The target was a DUF4873 domain-containing protein from Streptomyces.

Target sequence: MTERFTYSGSATIGGVQLPNVRLQENAPDGGLRSWEGSARFSASDTPEGFPGDLEGPQSVLIELPDGRTGQVLVTSIGFNGAHWSVGLLGTGPAPK

Starting antibody Fv, numbered sequentially along each chain: VH: EVTLKESGPALVKPTQTLTLTCTFSGFSLSTTGYLIGWIRQPPGKALEWLANIFDDDDKHYNPSLKNRLTISKDTSKNQVVLTMTNMDPVDTATYYCARGDDDNEFVWGQGTMVTVSS VL: DIQMTQSPSSLSASVGDRVTITCLASEDIKKVVAWYQQKPGKAPKLLIYAAKYLQSGVPSRFSGSGSGTDYTLTISSLQPEDFATYYCQQSVFSSYTFGGGTKVEIK

Computed backbone of the complex, before any changes:
Amino acid sequence: MTERFTYSGSATIGGVQLPNVRLQENAPDGGLRSWEGSARFSASDTPEGFPGDLEGPQSVLIELPDGRTGQVLVTSIGFNGAHWSVGLLGTGPAPK
Amino acid sequence: EVTLKESGPALVKPTQTLTLTCTFSGFSLSTTGYLIGWIRQPPGKALEWLANIFDDDDKHYNPSLKNRLTISKDTSKNQVVLTMTNMDPVDTATYYCARGDDDNEFVWGQGTMVTVSS
Amino acid sequence: DIQMTQSPSSLSASVGDRVTITCLASEDIKKVVAWYQQKPGKAPKLLIYAAKYLQSGVPSRFSGSGSGTDYTLTISSLQPEDFATYYCQQSVFSSYTFGGGTKVEIK
Repeated sequence: MTERFTYSGSATIGGVQLPNVRLQENAPDGGLRSWEGSARFSASDTPEGFPGDLEGPQSVLIELPDGRTGQVLVTSIGFNGAHWSVGLLGTGPAPK
Repeated sequence: EVTLKESGPALVKPTQTLTLTCTFSGFSLSTTGYLIGWIRQPPGKALEWLANIFDDDDKHYNPSLKNRLTISKDTSKNQVVLTMTNMDPVDTATYYCARGDDDNEFVWGQGTMVTVSS
Repeated sequence: DIQMTQSPSSLSASVGDRVTITCLASEDIKKVVAWYQQKPGKAPKLLIYAAKYLQSGVPSRFSGSGSGTDYTLTISSLQPEDFATYYCQQSVFSSYTFGGGTKVEIK
């Protein structure tokens, strides 16, 4: 049975709890398994501590509410004037 | 390169309705991940936000001016339109449109001066 | 409606000086603060978003800090091209509010 990791909900990333996080695993032909994600939320939902020092070259811990963990790179933090958009790239095993 | 250009009358009489148009180049309103805003600045005074319209057509208005403002998109003309009713000499200002997007690109038009007088 | 109280309203400084501009919000604005530079006859230019992030192409002498209700724009070493009016802006809630502006004049 081949399991594909997916997740949708809140997650703690680098110590900051983000709403509306989506994570998914990819299994491209001939390559290693990878996983990636995003978060998108309104300015009025800005979490305490966000954006902090999340964007950068260093991987940070991601923790799901059920205790699963992994490592992610925050690849982008965008703000269009009303909404935040966060890009995430898995840097180790998916939090299964 | 994304550019924005405001157009509309330079002179408006009191009580008339102002119609301003923001025309985009290098960007299509049929895409997603943006918002368009209108901001004004009376001569020598601070900036004042008027209205926003989002890619999904959600709209927000400055509460103090809400009853006088209407913002809309015309995707076929690649334009955003602002109307402001019952103009008064205190509404004399430079009017700007601006665009923010999900990639932190923030672009303002050059602005258009609108004078309200008899 | 959120009030943004910017101070000082104007200042004069010499090239090379450290300049600090403050903005006080009437309630917690969650670091969703932008700083704009406006030169005479020109549209505003975004310098800082999210209280501390430098917009692409903005010199590193500009920095932002703050949390809660208190926010600061700092120019570490003032340059002749930094003569301008600076505005803070909150965008947390549905009503966007600008500060009254700070005019920076070069001695």

All structures and binding effects described here, however plausible, were computed and not measured.

Round 1 combined VH Y34S with VL Y96W, and predicted binding was greatly reduced. In the starting design, VH Tyr34 only grazed target Asn80, while VL Tyr96 lay against target Gly81 and hydrogen-bonded to its backbone. The variant could not be placed on the target with confidence, and the pairing left each edit's share of the loss open. The starting design remained the template, the best design so far and the basis for the next edits.

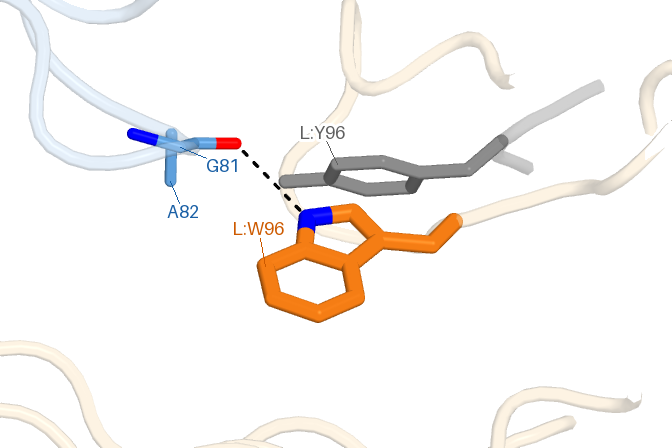
VL Y96W is shown near target Gly81 and Ala82, with the old side chain in gray, the new one in orange and target residues in blue. These views use one predicted model apiece and draw its polar contacts as dashes; the discussion ignores those that don't recur across predictions.

Round 2 paired VH Y34A with VL V32M and gave a far poorer predicted binder. The alanine removed a ring that had little contact with the target, whereas the methionine replaced a compact CDR-L1 valine nestled against target Ala43 and Phe79. No reliable complex emerged. A longer side chain may have fitted the valine's place badly, although the VH edit could also have contributed.

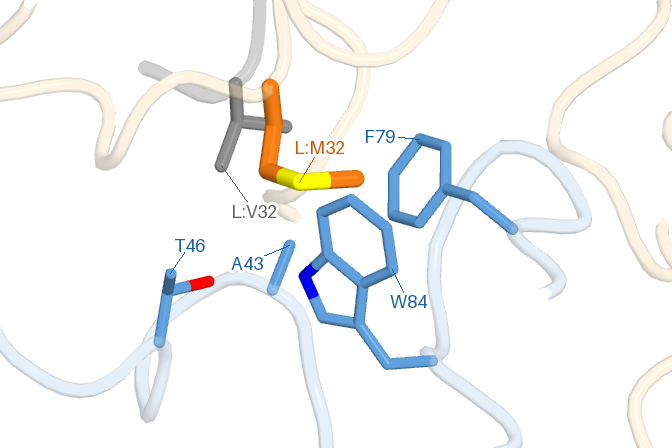
VL V32M is laid onto the earlier design's pose, beside target Ala43, Thr46, Phe79 and Trp84.

In round 3, with VH F106Y, the modelled interface improved. Phe106 in CDR-H3 had rested against target Asn80. Tyrosine kept that contact and added hydrogen bonds to the backbone of target Phe79 and Gly81, although VH Leu35 lost its contact with target Ala82. The added hydroxyl probably paid off by satisfying backbone polar groups where a target strand runs into a loop, without changing the ring. The edit was carried into the template.

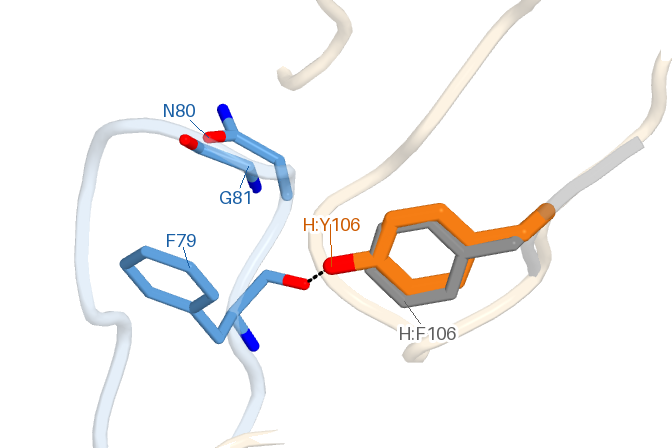
VH F106Y is shown with target Phe79, Asn80 and Gly81.

Round 4 tested VL Y96W alone, which made the design much less likely to bind, by the model. The CDR-L3 tyrosine had supplied both packing and a backbone hydrogen bond at target Gly81, and the tryptophan variant had no trustworthy pose to compare with it. This edit was therefore enough to cause a large loss in this template, perhaps because these particular surroundings did not accommodate the larger ring.

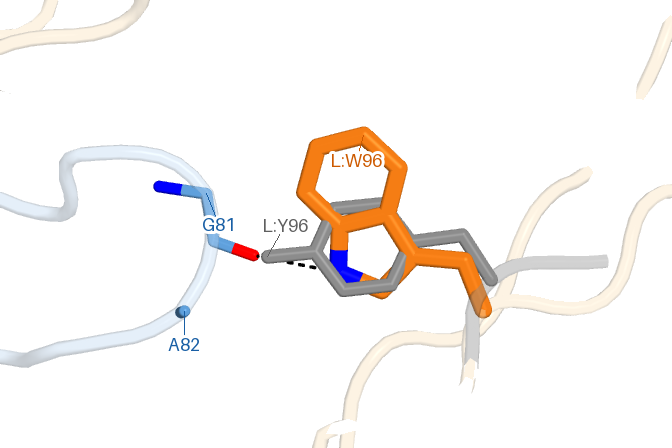
VL Y96W is shown beside target Gly81 and Ala82.

Round 5 introduced VH G33P, and the modelled interface deteriorated sharply. Gly33 in CDR-H1 had made only glancing contact with target Arg40 and Asn80, and the proline variant's placement was uncertain. Glycine allows backbone angles that proline cannot adopt, and proline also lacks an amide hydrogen, so a disturbed loop was a likelier cause than lost packing.

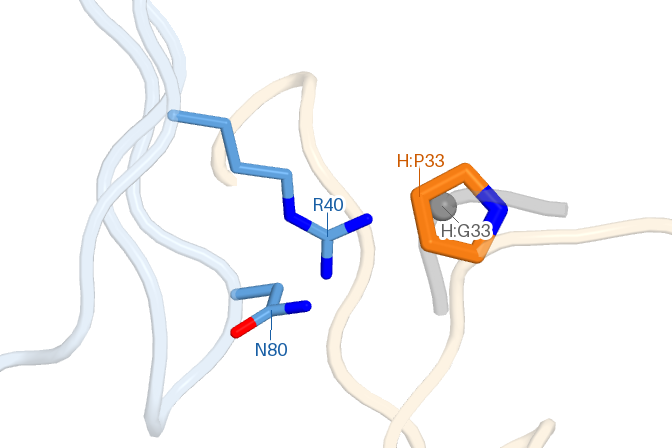
VH G33P is shown near target Arg40 and Asn80.

VL V32L, in round 6, greatly reduced predicted binding. Valine had fitted against target Ala43 and Phe79, but with leucine the model found no convincing arrangement. Both residues are hydrophobic, which pointed to shape as the problem: leucine is longer and branches farther from the backbone, and may have crowded this patch.

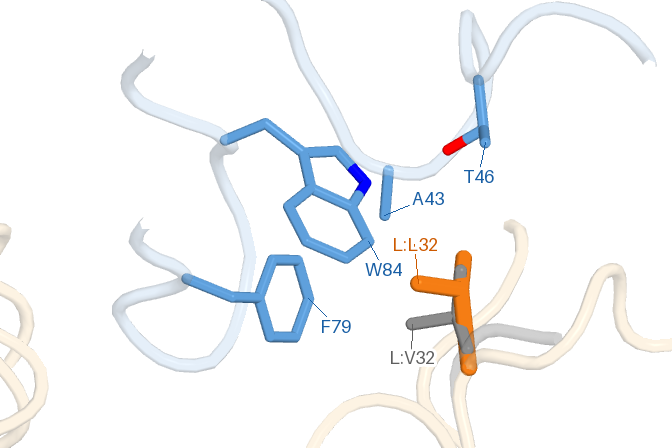
VL V32L is shown among target Ala43, Thr46, Phe79 and Trp84.

Round 7 brought together VH N104H and VL Y96V, yielding a poorer predicted binder. In the template, VH Asn104 lay over target Gly78 and hydrogen-bonded to the backbone of Ile77 and Phe79 on either side. Histidine merely brushed this stretch. Valine at VL 96 made no lasting target contact, giving up the tyrosine's hold on Gly81. VL Lys52 also lost its hydrogen bond to target Gly52 and its salt bridge with target Asp53. New packing of VH Leu35 on target Ala82 and VL Lys30 on target Ser44 apparently did not make up for the missing polar contacts, though neither edit could be blamed alone.

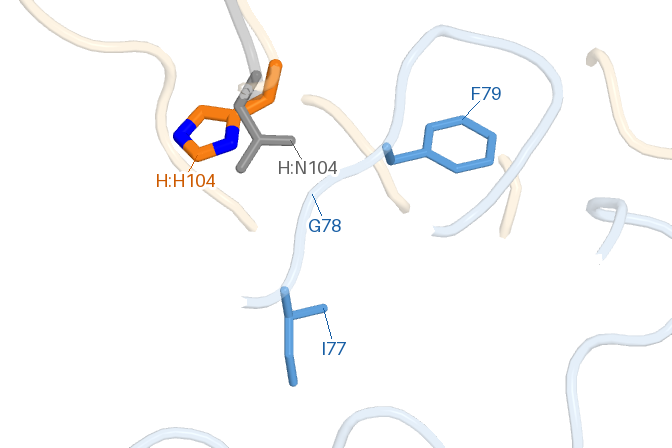
VH N104H is shown along target Ile77, Gly78 and Phe79.

With VH Y106W and VL V92N in round 8, the design became far less likely to bind, by the model. VH Tyr106 had hydrogen-bonded to the backbone of target Phe79 and Gly81, and VL Val92 had shared a main-chain hydrogen bond with target Ser44. The variant gave no dependable pose. Asparagine could in principle keep a main-chain bond, whereas tryptophan lacks the tyrosine hydroxyl, so the VH edit was the more obvious suspect, but it was not tested separately.

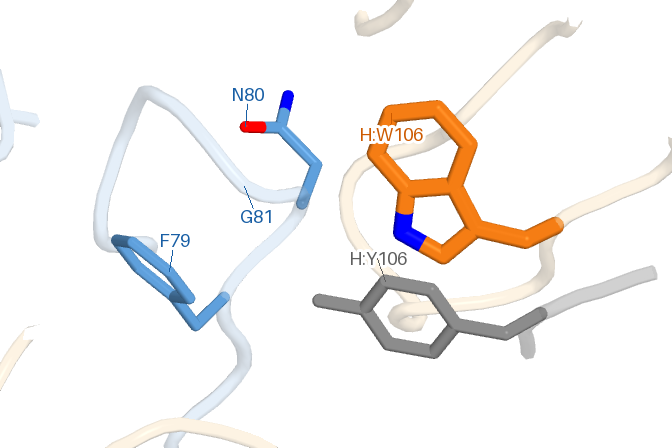
VH Y106W is shown with target Phe79, Asn80 and Gly81.

Round 9 made the single edit VH F54Y, and predicted binding fell steeply. Phe54 in CDR-H2 had leaned on target Ala82 and His83, and the tyrosine variant could not be positioned reliably. The same added hydroxyl that helped at VH 106 may here have found neither room nor a hydrogen-bond partner.

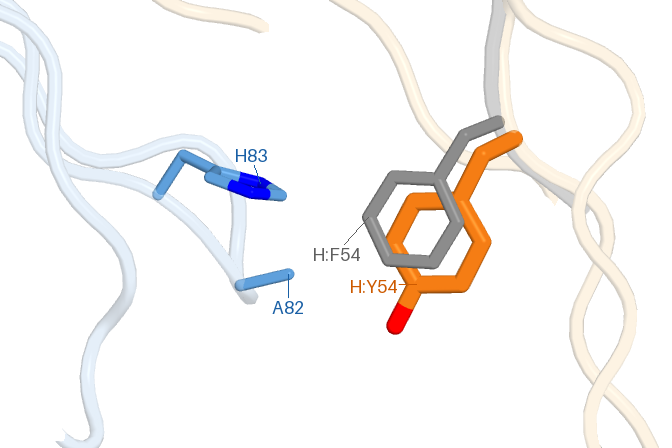
VH F54Y is shown next to target Ala82 and His83.

In round 10, VH N104Y with VL F93T produced a much poorer predicted binder. These edits removed the amide that bonded to the backbone of target Ile77 and Phe79, along with the CDR-L3 ring that covered target Ser44. No credible complex showed what replaced those contacts. Tyrosine was probably a poor substitute for a short amide against the strand, but the lost VL packing may have mattered too.

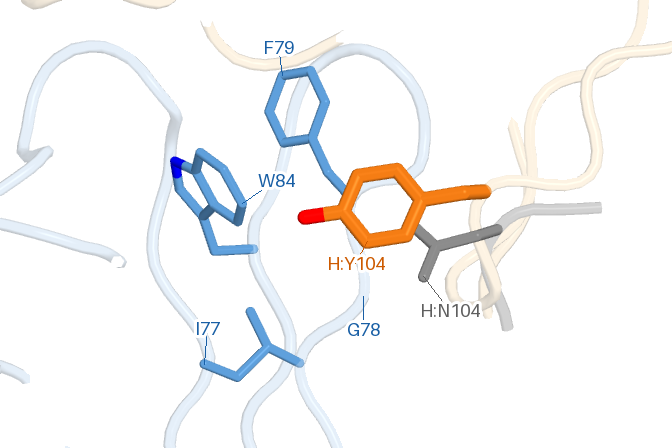
VH N104Y is shown with target Ile77, Gly78, Phe79 and Trp84.

Round 11 tried VH Y106S, and the modelled interface deteriorated. Where tyrosine had touched target Asn80 and bonded to the backbone on both sides of it, serine made no persistent contact. The hydrogen bond from VH Asn104 to target Ile77 and the salt bridge from VL Lys52 to target Asp53 also disappeared, while VH Leu35 regained target Ala82. A hydroxyl seemed useful here only on a side chain long enough to deliver it.

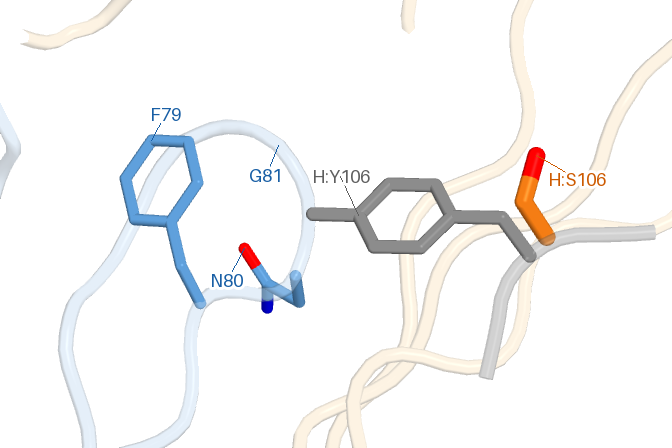
VH Y106S is shown near target Phe79, Asn80 and Gly81.

After VH N104W in round 12, predicted binding was greatly reduced. Asparagine's close fit along target Ile77, Gly78 and Phe79 gave way to a complex too uncertain to interpret. A small amide can both donate and accept hydrogen bonds at an exposed backbone, while the bulky indole can only donate. That reading also agreed with the histidine and tyrosine variants, although each of those carried a second edit.

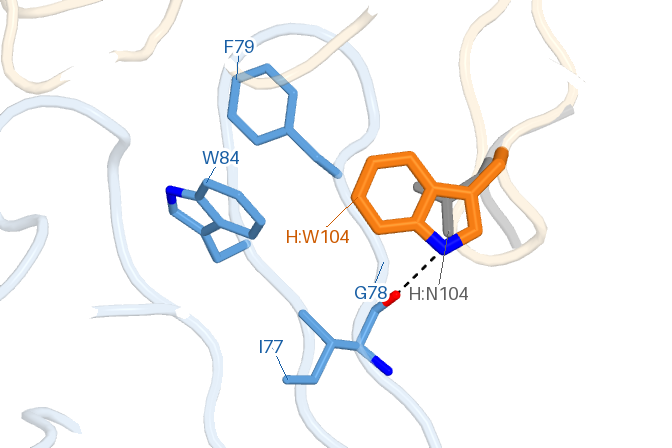
VH N104W is shown beside target Ile77, Gly78, Phe79 and Trp84.

Round 13 tested VH F54L, which made a better predicted binder. Leucine kept the phenylalanine's contact with target Ala82 but not the one with His83. Elsewhere, VH Leu35 again reached target Ala82, and VL Ser91 lost a hydrogen bond to the backbone of target Gly81. These contacts did not clearly explain the gain. A smaller nonpolar side chain may have let the target loop settle more comfortably, consistent with the loss seen for tyrosine. The edit joined VH F106Y in the template.

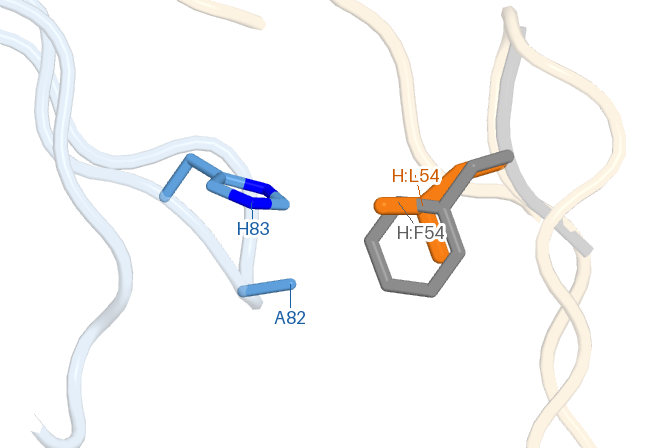
VH F54L is shown next to target Ala82 and His83.

Round 14 combined VH D55W with VL Y96W, and predicted binding improved. VH Asp55 had made no stable target contact, whereas tryptophan there lay against target Arg40 and His83, both of which offer flat groups suited to an aromatic face. VH Leu54 now touched target His83 as well. VL Trp96 preserved the packing and backbone hydrogen bond that tyrosine had made at target Gly81.

The same VL edit had been very costly in round 4, so its effect seemed to depend on context. The new VH Trp55 contacts, the earlier VH F54L edit or both may have made it tolerable, and whether it helped in itself remained unknown. Both edits were carried into the template.

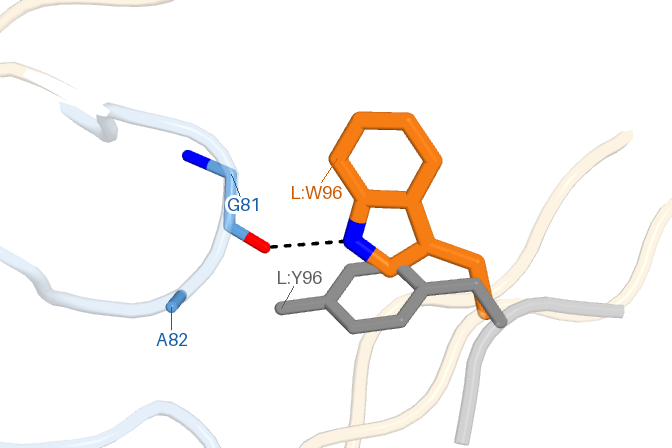
VL Y96W is shown with target Gly81 and Ala82.

In round 15, VH Y106F restored the starting residue and left the design less likely to bind, by the model. In this template, Tyr106 hydrogen-bonded to the backbone of target Phe79 and rested on Asn80, while phenylalanine only skimmed target Asn80 and Gly81. VH Trp55 also lost contact with target His83, although VH Asp102 gained a hydrogen bond to target Ser85. The result supported round 3 in a different background, suggesting that the hydroxyl helped hold the ring against the target.

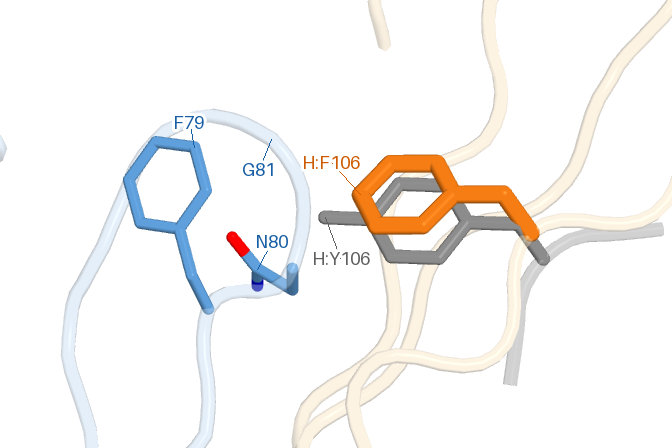
VH Y106F is shown beside target Phe79, Asn80 and Gly81.

Round 16 paired VL V32I with VL Y53F, and the modelled interface deteriorated. Isoleucine kept the valine's contacts with target Ala43 and Phe79 and also reached Trp84. Phenylalanine in CDR-L2 stayed against target Pro51 but could not make the tyrosine's hydrogen bond to the backbone of target Gly52. VL Lys30 also came away from target Thr46. The missing hydroxyl was a plausible cause, but crowding by isoleucine could not be excluded, and neither edit was kept.

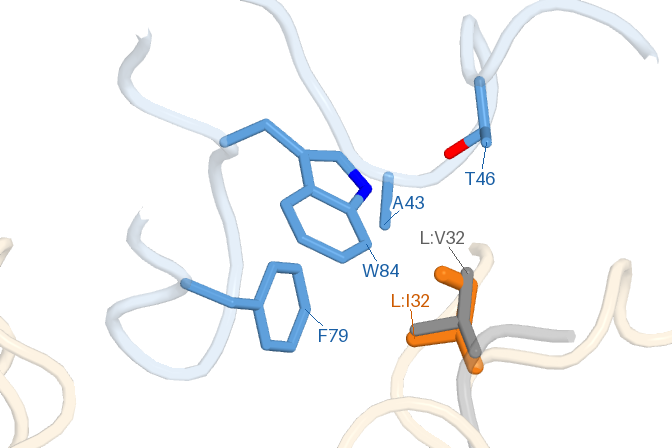
VL V32I is shown among target Ala43, Thr46, Phe79 and Trp84.

The best design of the series came from round 14. It carried VH F54L, D55W and F106Y together with VL Y96W, and was a far better predicted binder than the starting design, with a confidently modelled interface.

Final sequence: VH: EVTLKESGPALVKPTQTLTLTCTFSGFSLSTTGYLIGWIRQPPGKALEWLANILWDDDKHYNPSLKNRLTISKDTSKNQVVLTMTNMDPVDTATYYCARGDDDNEYVWGQGTMVTVSS VL: DIQMTQSPSSLSASVGDRVTITCLASEDIKKVVAWYQQKPGKAPKLLIYAAKYLQSGVPSRFSGSGSGTDYTLTISSLQPEDFATYYCQQSVFSSWTFGGGTKVEIK

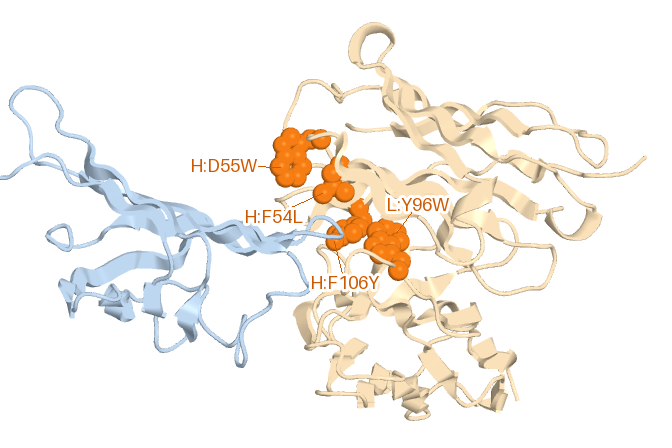
The whole final complex is shown with the target in pale blue, the binder in pale orange and the side chains that differ from the start as orange spheres.

Overall, the predictions favored a binder that gripped the target's strand and loop from Ile77 to His83, largely through hydrogen bonds to the backbone. That meant a small amide at VH 104, a tyrosine at VH 106 and an aromatic hydrogen-bond donor at VL 96, facing target Gly81. Tyrosine served at VL 96, while tryptophan fared well only alongside VH Leu54 and Trp55. In CDR-H2, the model preferred a modest nonpolar side chain at VH 54 against target Ala82, and the best design placed a broad ring at VH 55 against target Arg40 and His83.

Around this core, the predictions favored keeping the compact VL Val32 against target Ala43 and Phe79, and probably the VL Tyr53 hydroxyl at target Gly52. VH Leu35 on the target loop and the salt bridge from VH Asp102 to target Arg40 appeared in both the starting and final interfaces, but neither position was edited. The changes to avoid, by the model, were proline at VH 33, tyrosine at VH 54, aromatic rings at VH 104, longer side chains at VL 32, and replacements at VH 106 that gave up either the tyrosine's reach or its hydroxyl.